# Computed Mutants of a Minibinder for a Mesorhizobium DNA Ligase Domain

The binder covered a mostly hydrophobic surface on an ATP-dependent DNA ligase family profile domain-containing protein from Mesorhizobium. Two target helices, several strand residues and the loops between them formed this surface, with acidic side chains set among the greasy ones. Structures and binding outcomes alike were computed from modeled complexes; nothing was measured.

Target sequence: MAERLAFIPPMTPKLAAMPPLGDGWIHEVKLDGYRAQVVINGPNDIQVFTKSGADWSPNFAGIVEAARGLEVENAIIDGEAVIVNAAGLPDFNAMQRMVRKDPYAAVLGAFDIMHLNGHDLRDIGCKARREMLFSIIKPNSRIQFSEALPGDAKSIFYLVEQAGLEGVVSKRIDSRYHGGPSSNWVKAKCWKRRPRPQR

Starting minibinder, 80 residues: MTKEEFVEEFLKKYKDQREEFKKNFKKLAELLSKYNDEDFFDDDDDISSSEILSKIFSLLLRLYPYYGPFVFFFVIIYFR

In the starting model, binder helix 1 lay along target residues Leu116 to Ser135, and its Lys3 and Arg18 formed salt bridges with target acids. Binder helices 2 and 3 reached target strands and loops near Val84, Leu89, Phe145 and Pro150. This design was the first incumbent, and each mutant was compared with the incumbent of its moment.

## 1. T2S and F41D

The mutant carrying T2S and F41D was predicted to leave binding about unchanged, so the incumbent stayed. Both positions lie in binder loops. Thr2 and its replacement Ser2 only brushed target His119, while neither Phe41 nor Asp41 held a steady target contact. With so little interface at stake, a neutral result is unsurprising.

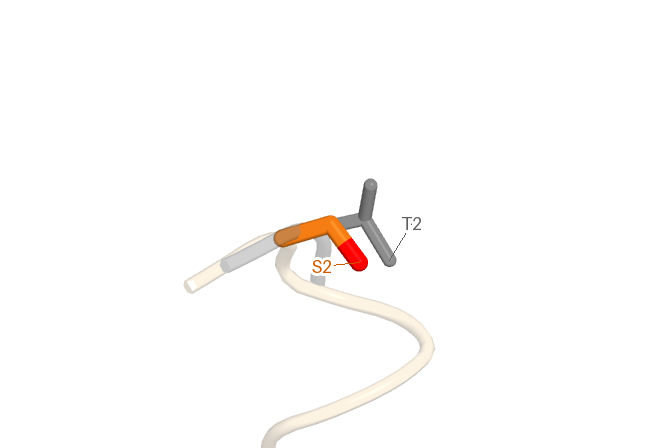
Close-up of T2S, with the old side chain in gray and the new one in orange; target residues would be blue, but none is close enough to be drawn. These views use one predicted model apiece and draw its polar contacts as dashes; the text counts only contacts that most of the models share.

## 2. F10L and R18M

Together, F10L and R18M were predicted to diminish binding, and the incumbent was retained. On helix 1, Phe10 had touched target Leu116, Met132 and Ser135; Leu10 kept only Met132. Arg18 had bridged target Glu131 and Glu147, whereas Met18 kept contact with Glu131 and Phe134 but carried no charge. The lost salt bridges may have contributed, though the swaps were not separated.

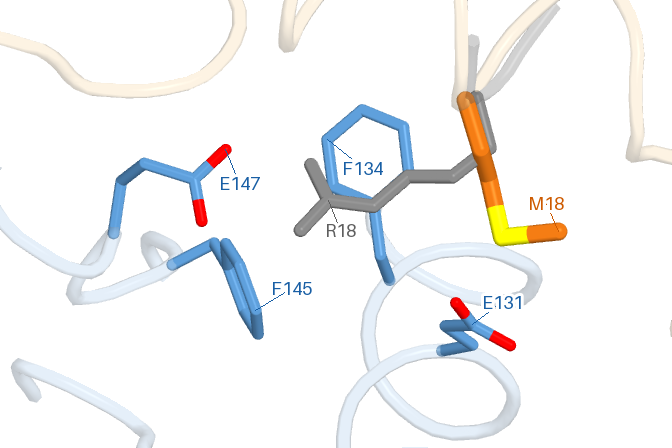
Close-up of R18M with target residues Glu131, Phe134, Phe145 and Glu147.

## 3. F10Y and Y78V

The pair F10Y and Y78V was computed to be unfavorable, leaving the incumbent in place. Tyr10 kept all of Phe10's contacts and added target Ile136. On helix 3, Tyr78 had hydrogen-bonded to the backbone of target Pro150 and lain against Pro150 and Leu159; Val78 held none of this. That loss of a polar, aromatic anchor fits the result, but neither swap was tested alone here.

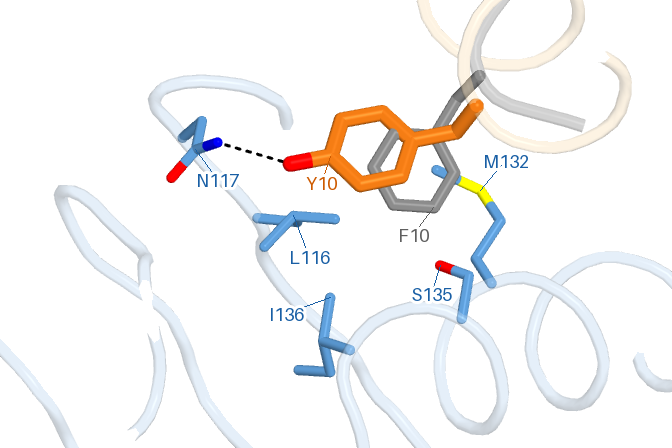
Close-up of F10Y with target residues Leu116, Asn117, Met132, Ser135 and Ile136.

## 4. Y66L

Y66L was predicted to diminish binding by a large margin, and it was not carried forward. Tyr66, on helix 2, had rested against target Pro139, while Leu66 found no lasting partner. The whole pose shifted, and neighboring Pro65 lost its backbone hydrogen bond with target Asn140. The contacts do not say whether the lost Pro139 contact caused the shift.

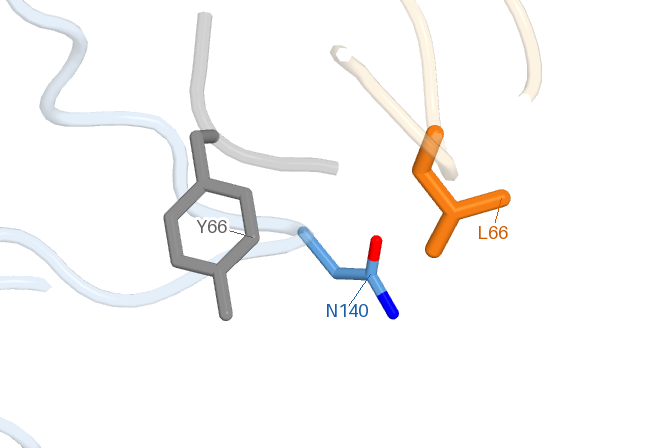
Close-up of Y66L, the old binder laid onto the new pose, with target residue Asn140.

## 5. K3I and F6L

With K3I and F6L combined, binding was predicted to be diminished strongly; the incumbent stood. At the start of helix 1, Lys3 had formed a salt bridge with target Asp123 and a hydrogen bond to the backbone of Asp120. Uncharged Ile3 instead met His119 and Leu121. Phe6 had spanned Leu116, Asn117, His119 and Met132, of which the smaller Leu6 kept only His119. Lost charge pairing and lost bulk could both have mattered, in unknown shares.

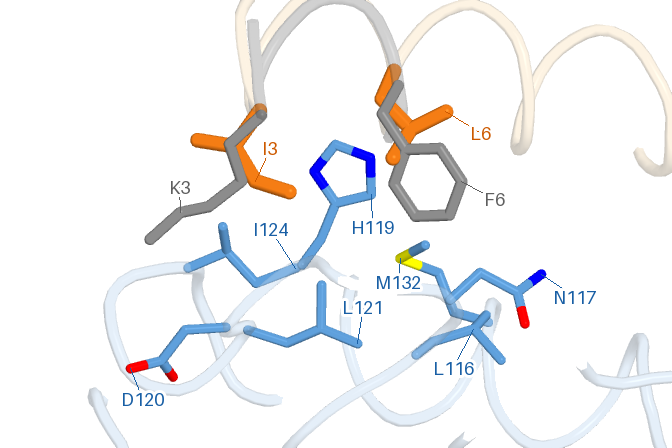
Close-up of F6L and K3I with target residues Leu116, Asn117, His119, Asp120, Leu121, Ile124 and Met132.

## 6. F72E

F72E was computed to be neutral, so the incumbent did not change. Phe72, on helix 3, had no steady target contact. Glu72 met target Gly88 and hydrogen-bonded to its backbone, yet this brought no predicted gain. The contacts do not show what offset the new bond.

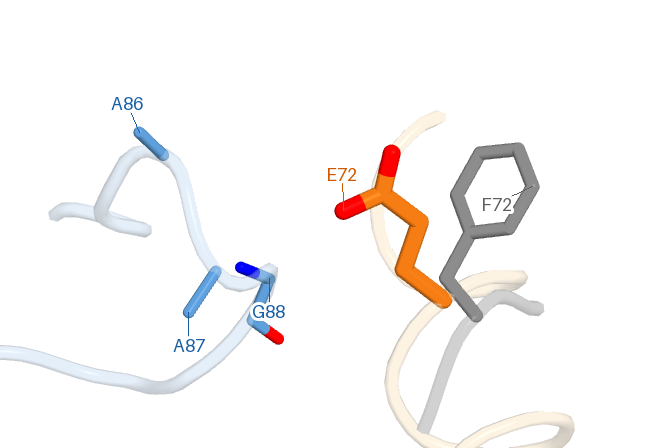
Close-up of F72E with target residues Ala86, Ala87 and Gly88.

## 7. Y66V

Y66V was predicted to hold binding level with the incumbent, which was kept. Val66 gave up Tyr66's contact with target Pro139 but met Phe134 instead. Unlike Leu66, it came with no reported shift in pose. An aromatic ring was therefore not strictly needed here, and side-chain size alone does not explain why valine and leucine differed.

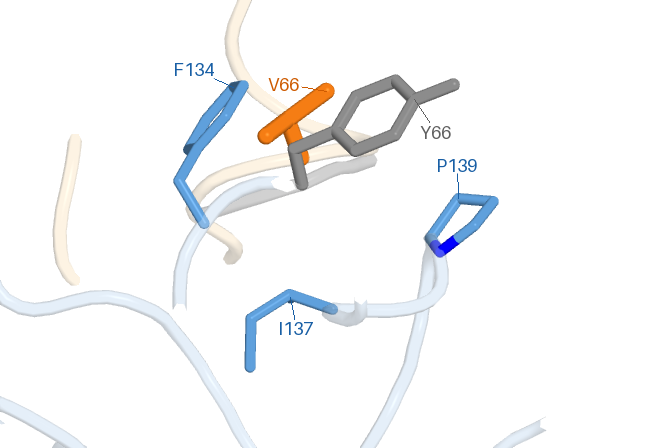
Close-up of Y66V with target residues Phe134, Ile137 and Pro139.

## 8. V7I

The V7I mutant was predicted to bind about as well as the incumbent, and the swap was not adopted. Val7, on helix 1, touched target Ile124 and Met132. Ile7 kept both and added Leu121, as a slightly larger hydrophobic side chain might. The extra contact brought no clear predicted benefit.

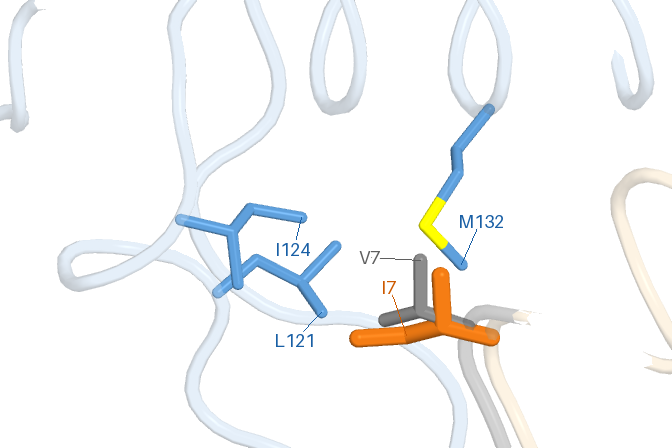
Close-up of V7I with target residues Leu121, Ile124 and Met132.

## 9. Y67S

Y67S was computed to make little difference, and the incumbent remained. Tyr67, on helix 2, had lain against target Phe134, Phe145 and Glu147 and hydrogen-bonded to Glu147. The much smaller Ser67 lost these contacts but hydrogen-bonded to the backbone of Phe145. That new polar contact may have partly compensated, as may the one that binder Phe21 gained with Glu147.

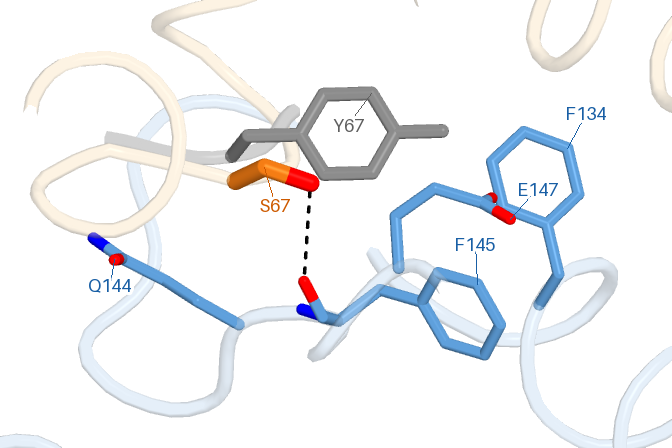
Close-up of Y67S with target residues Phe134, Gln144, Phe145 and Glu147.

## 10. R18I and P69V

The combination of R18I and P69V was computed to be favorable, and both swaps were carried forward in a new incumbent. Ile18 lost Arg18's salt bridges with target Glu131 and Glu147 but still touched Glu131. At the start of helix 3, Val69 kept Pro69's contact with target Val84, and its backbone formed a hydrogen bond to Gln144. That added bond may have helped, but the contacts do not divide the credit between the swaps.

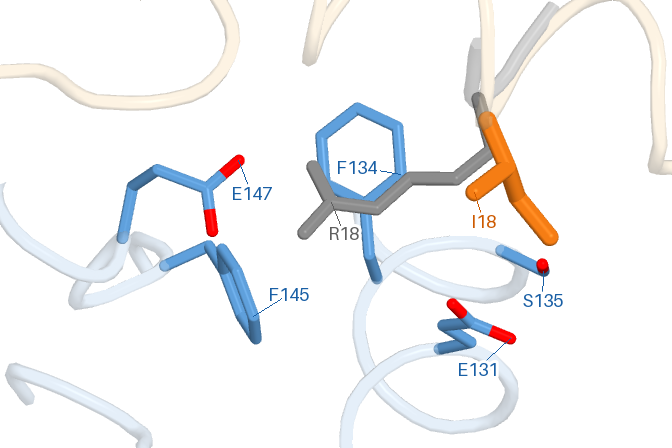
Close-up of R18I with target residues Glu131, Phe134, Ser135, Phe145 and Glu147.

## 11. Y67R

Against the new incumbent, Y67R was predicted to diminish binding and was set aside. Arg67 kept Tyr67's contacts with target Phe134 and Phe145 and replaced the hydrogen bond to Glu147 with a salt bridge. A charge held beside two phenylalanines may have cost more than the salt bridge returned, which is compatible with uncharged Ser67 having been tolerated in the earlier background.

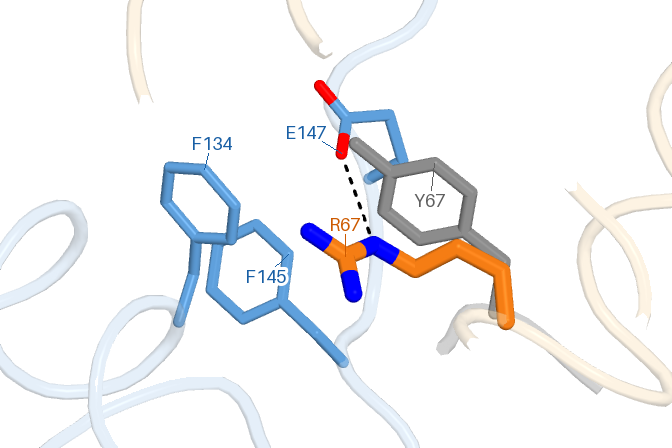
Close-up of Y67R with target residues Phe134, Phe145 and Glu147.

## 12. F70K and F74I

F70K and F74I, made together, were computed to be unfavorable, and the incumbent held. On helix 3, Phe70 had touched target Val29, Leu31, Gly109, Gln144, Phe145 and Ser146; Lys70 kept only Ser146. Phe74 had met Leu149 and Pro150, but Ile74 met neither steadily. Placing a charge near a largely hydrophobic patch is a plausible cause, though the swaps were not separated.

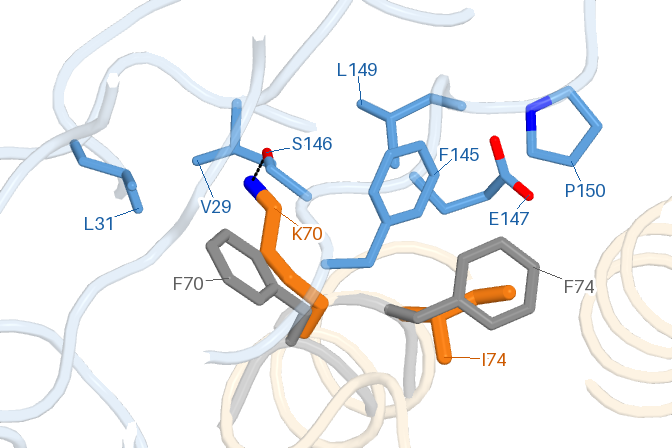
Close-up of F70K and F74I with target residues Val29, Leu31, Phe145, Ser146, Glu147, Leu149 and Pro150.

## 13. Y66W

Y66W was predicted to leave binding much as it was, so Tyr66 stayed in the incumbent. Trp66 kept contact with target Phe134 and Pro139, exchanged Lys138 for Ile137, and retained the backbone hydrogen bond with Phe145. One aromatic side chain had replaced another with nearly the same set of neighbors, which fits the neutral outcome.

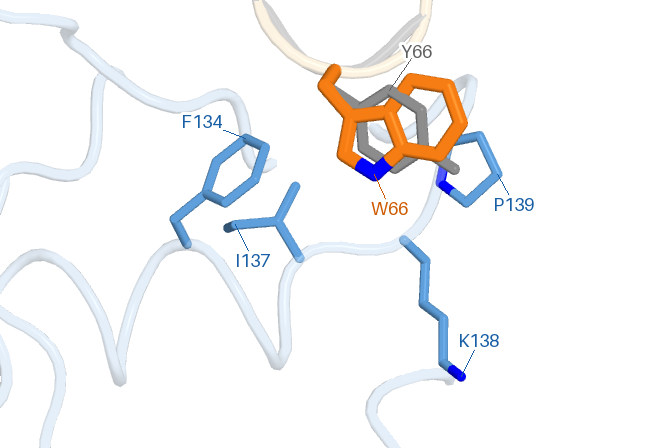
Close-up of Y66W with target residues Phe134, Ile137, Lys138 and Pro139.

## 14. L11R and Y66V

The double mutant L11R and Y66V was predicted to diminish binding greatly, and neither swap was kept. Leu11, on helix 1, had touched target Ala128, Glu131 and Met132; Arg11 kept only Glu131, through a salt bridge. Val66 moved to Val84 in a different pose. Y66V alone had been neutral in the starting design, so suspicion falls on the charge introduced at position 11, but L11R was never isolated.

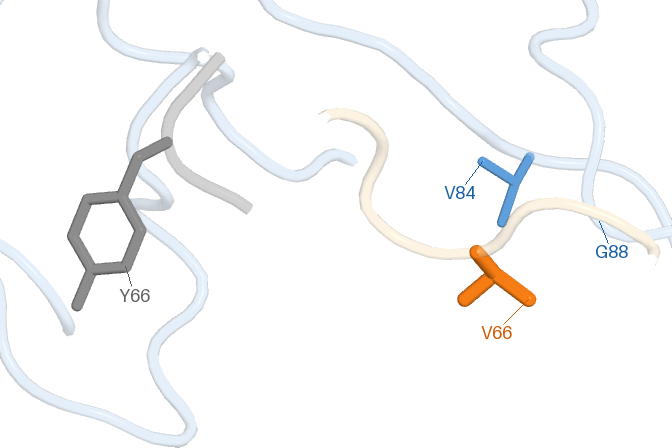
Close-up of Y66V, the old binder laid onto the new pose, with target residues Val84 and Gly88.

## 15. F72T

F72T was computed to be neither better nor worse than the incumbent, which was retained. Phe72 and Thr72 both touched target Gly88 and nothing else steadily. The unchanged contact is consistent with the result, and suggests that position 72 made few demands on its side chain.

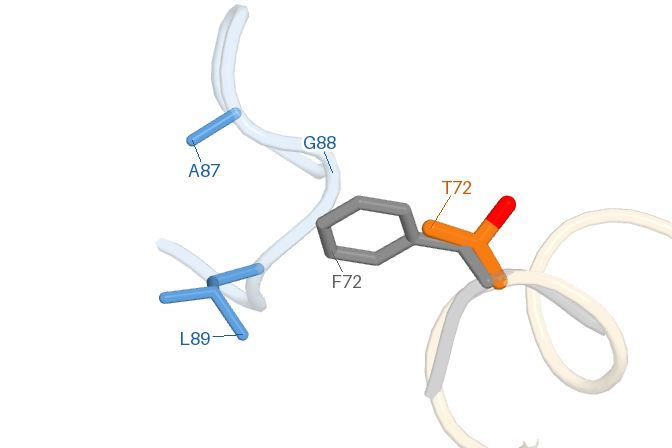
Close-up of F72T with target residues Ala87, Gly88 and Leu89.

## 16. F10I

F10I was predicted to boost binding, and the mutant became the incumbent. Ile10 kept Phe10's contact with target Met132 but gave up Leu116 and Ser135. Elsewhere, binder Gln17 and Ile18 gained contact with Phe134, while Lys3 lost several contacts. Fewer direct contacts at position 10 do not explain the gain. Leu10 had also kept only Met132, but in an unfavorable pair and an earlier background.

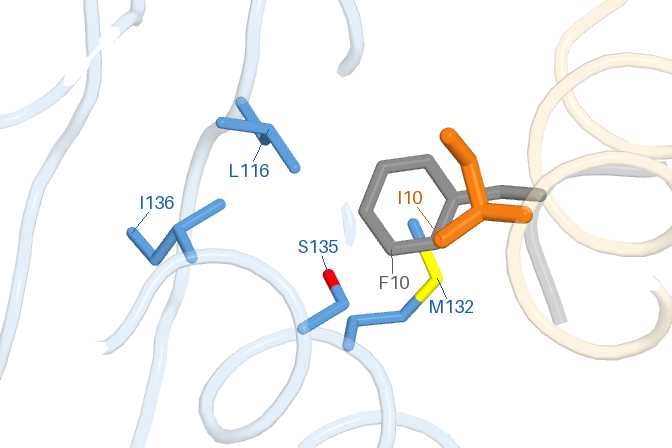
Close-up of F10I with target residues Leu116, Met132, Ser135 and Ile136.

## 17. F21R and F73I

Combining F21R with F73I was computed to be unfavorable, so the incumbent stayed. On helix 1, Arg21 kept Phe21's contact with target Phe134 and gained salt bridges with Glu131 and Glu147. On helix 3, Phe73 had touched Val29, Leu31, Val84, Leu89 and Pro90, while the smaller Ile73 kept only Val29 and Pro90. The lost hydrophobic contact may have outweighed the new charge pairing, but the pair was not split.

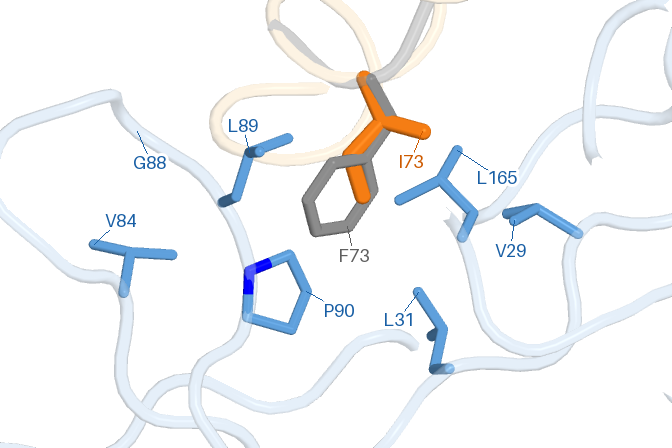
Close-up of F73I with target residues Val29, Leu31, Val84, Gly88, Leu89, Pro90 and Leu165.

## 18. Q17E

Q17E was predicted to diminish binding, and Gln17 was kept. Both Gln17 and Glu17, on helix 1, touched target Phe134. The two side chains are similar in size, so the added negative charge is the likelier cause, perhaps because target Glu131 lies in the same region. The contacts show no direct clash.

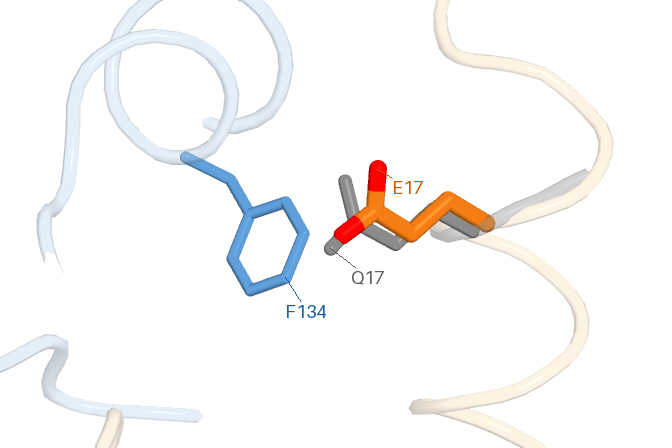
Close-up of Q17E with target residue Phe134.

## Final design and what the target favored

The overall best was the starting design with R18I, P69V and F10I. It was predicted to bind far better than the start.

Final design: MTKEEFVEEILKKYKDQIEEFKKNFKKLAELLSKYNDEDFFDDDDDISSSEILSKIFSLLLRLYPYYGVFVFFFVIIYFR

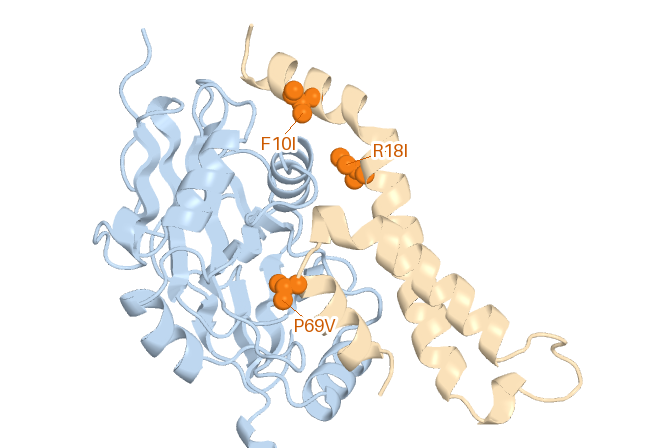
The whole final complex, with the target in pale blue, the binder in pale orange, and the side chains that differ from the start shown as orange spheres.

This target appeared to want a hydrophobic binder face with a few well-placed polar contacts. Along helix 1, the predictions favor isoleucine at position 10, the one gain tied to a single swap. They also favor Ile18 together with Val69, whose separate effects remain unknown. Valine and isoleucine served equally at position 7. Lys3, facing Asp120 and Asp123, and the bulky Phe6 are best kept together, since replacing both carried a large predicted cost.

On helix 2, position 66 accepted tyrosine, tryptophan or valine, but not leucine. Position 67 accepted tyrosine or serine, but not arginine. On helix 3, the models favor keeping Phe70, Phe73 and Phe74 against the hydrophobic strands and loops, and Tyr78 at Pro150, although each was changed only alongside another residue. Position 72 was permissive.

The predictions advise against assuming that a new salt bridge will pay for itself: arginine at positions 11, 21 and 67 gained one each time in mutants predicted to be worse, though only the last was tested alone. They also advise against a negative charge at position 17.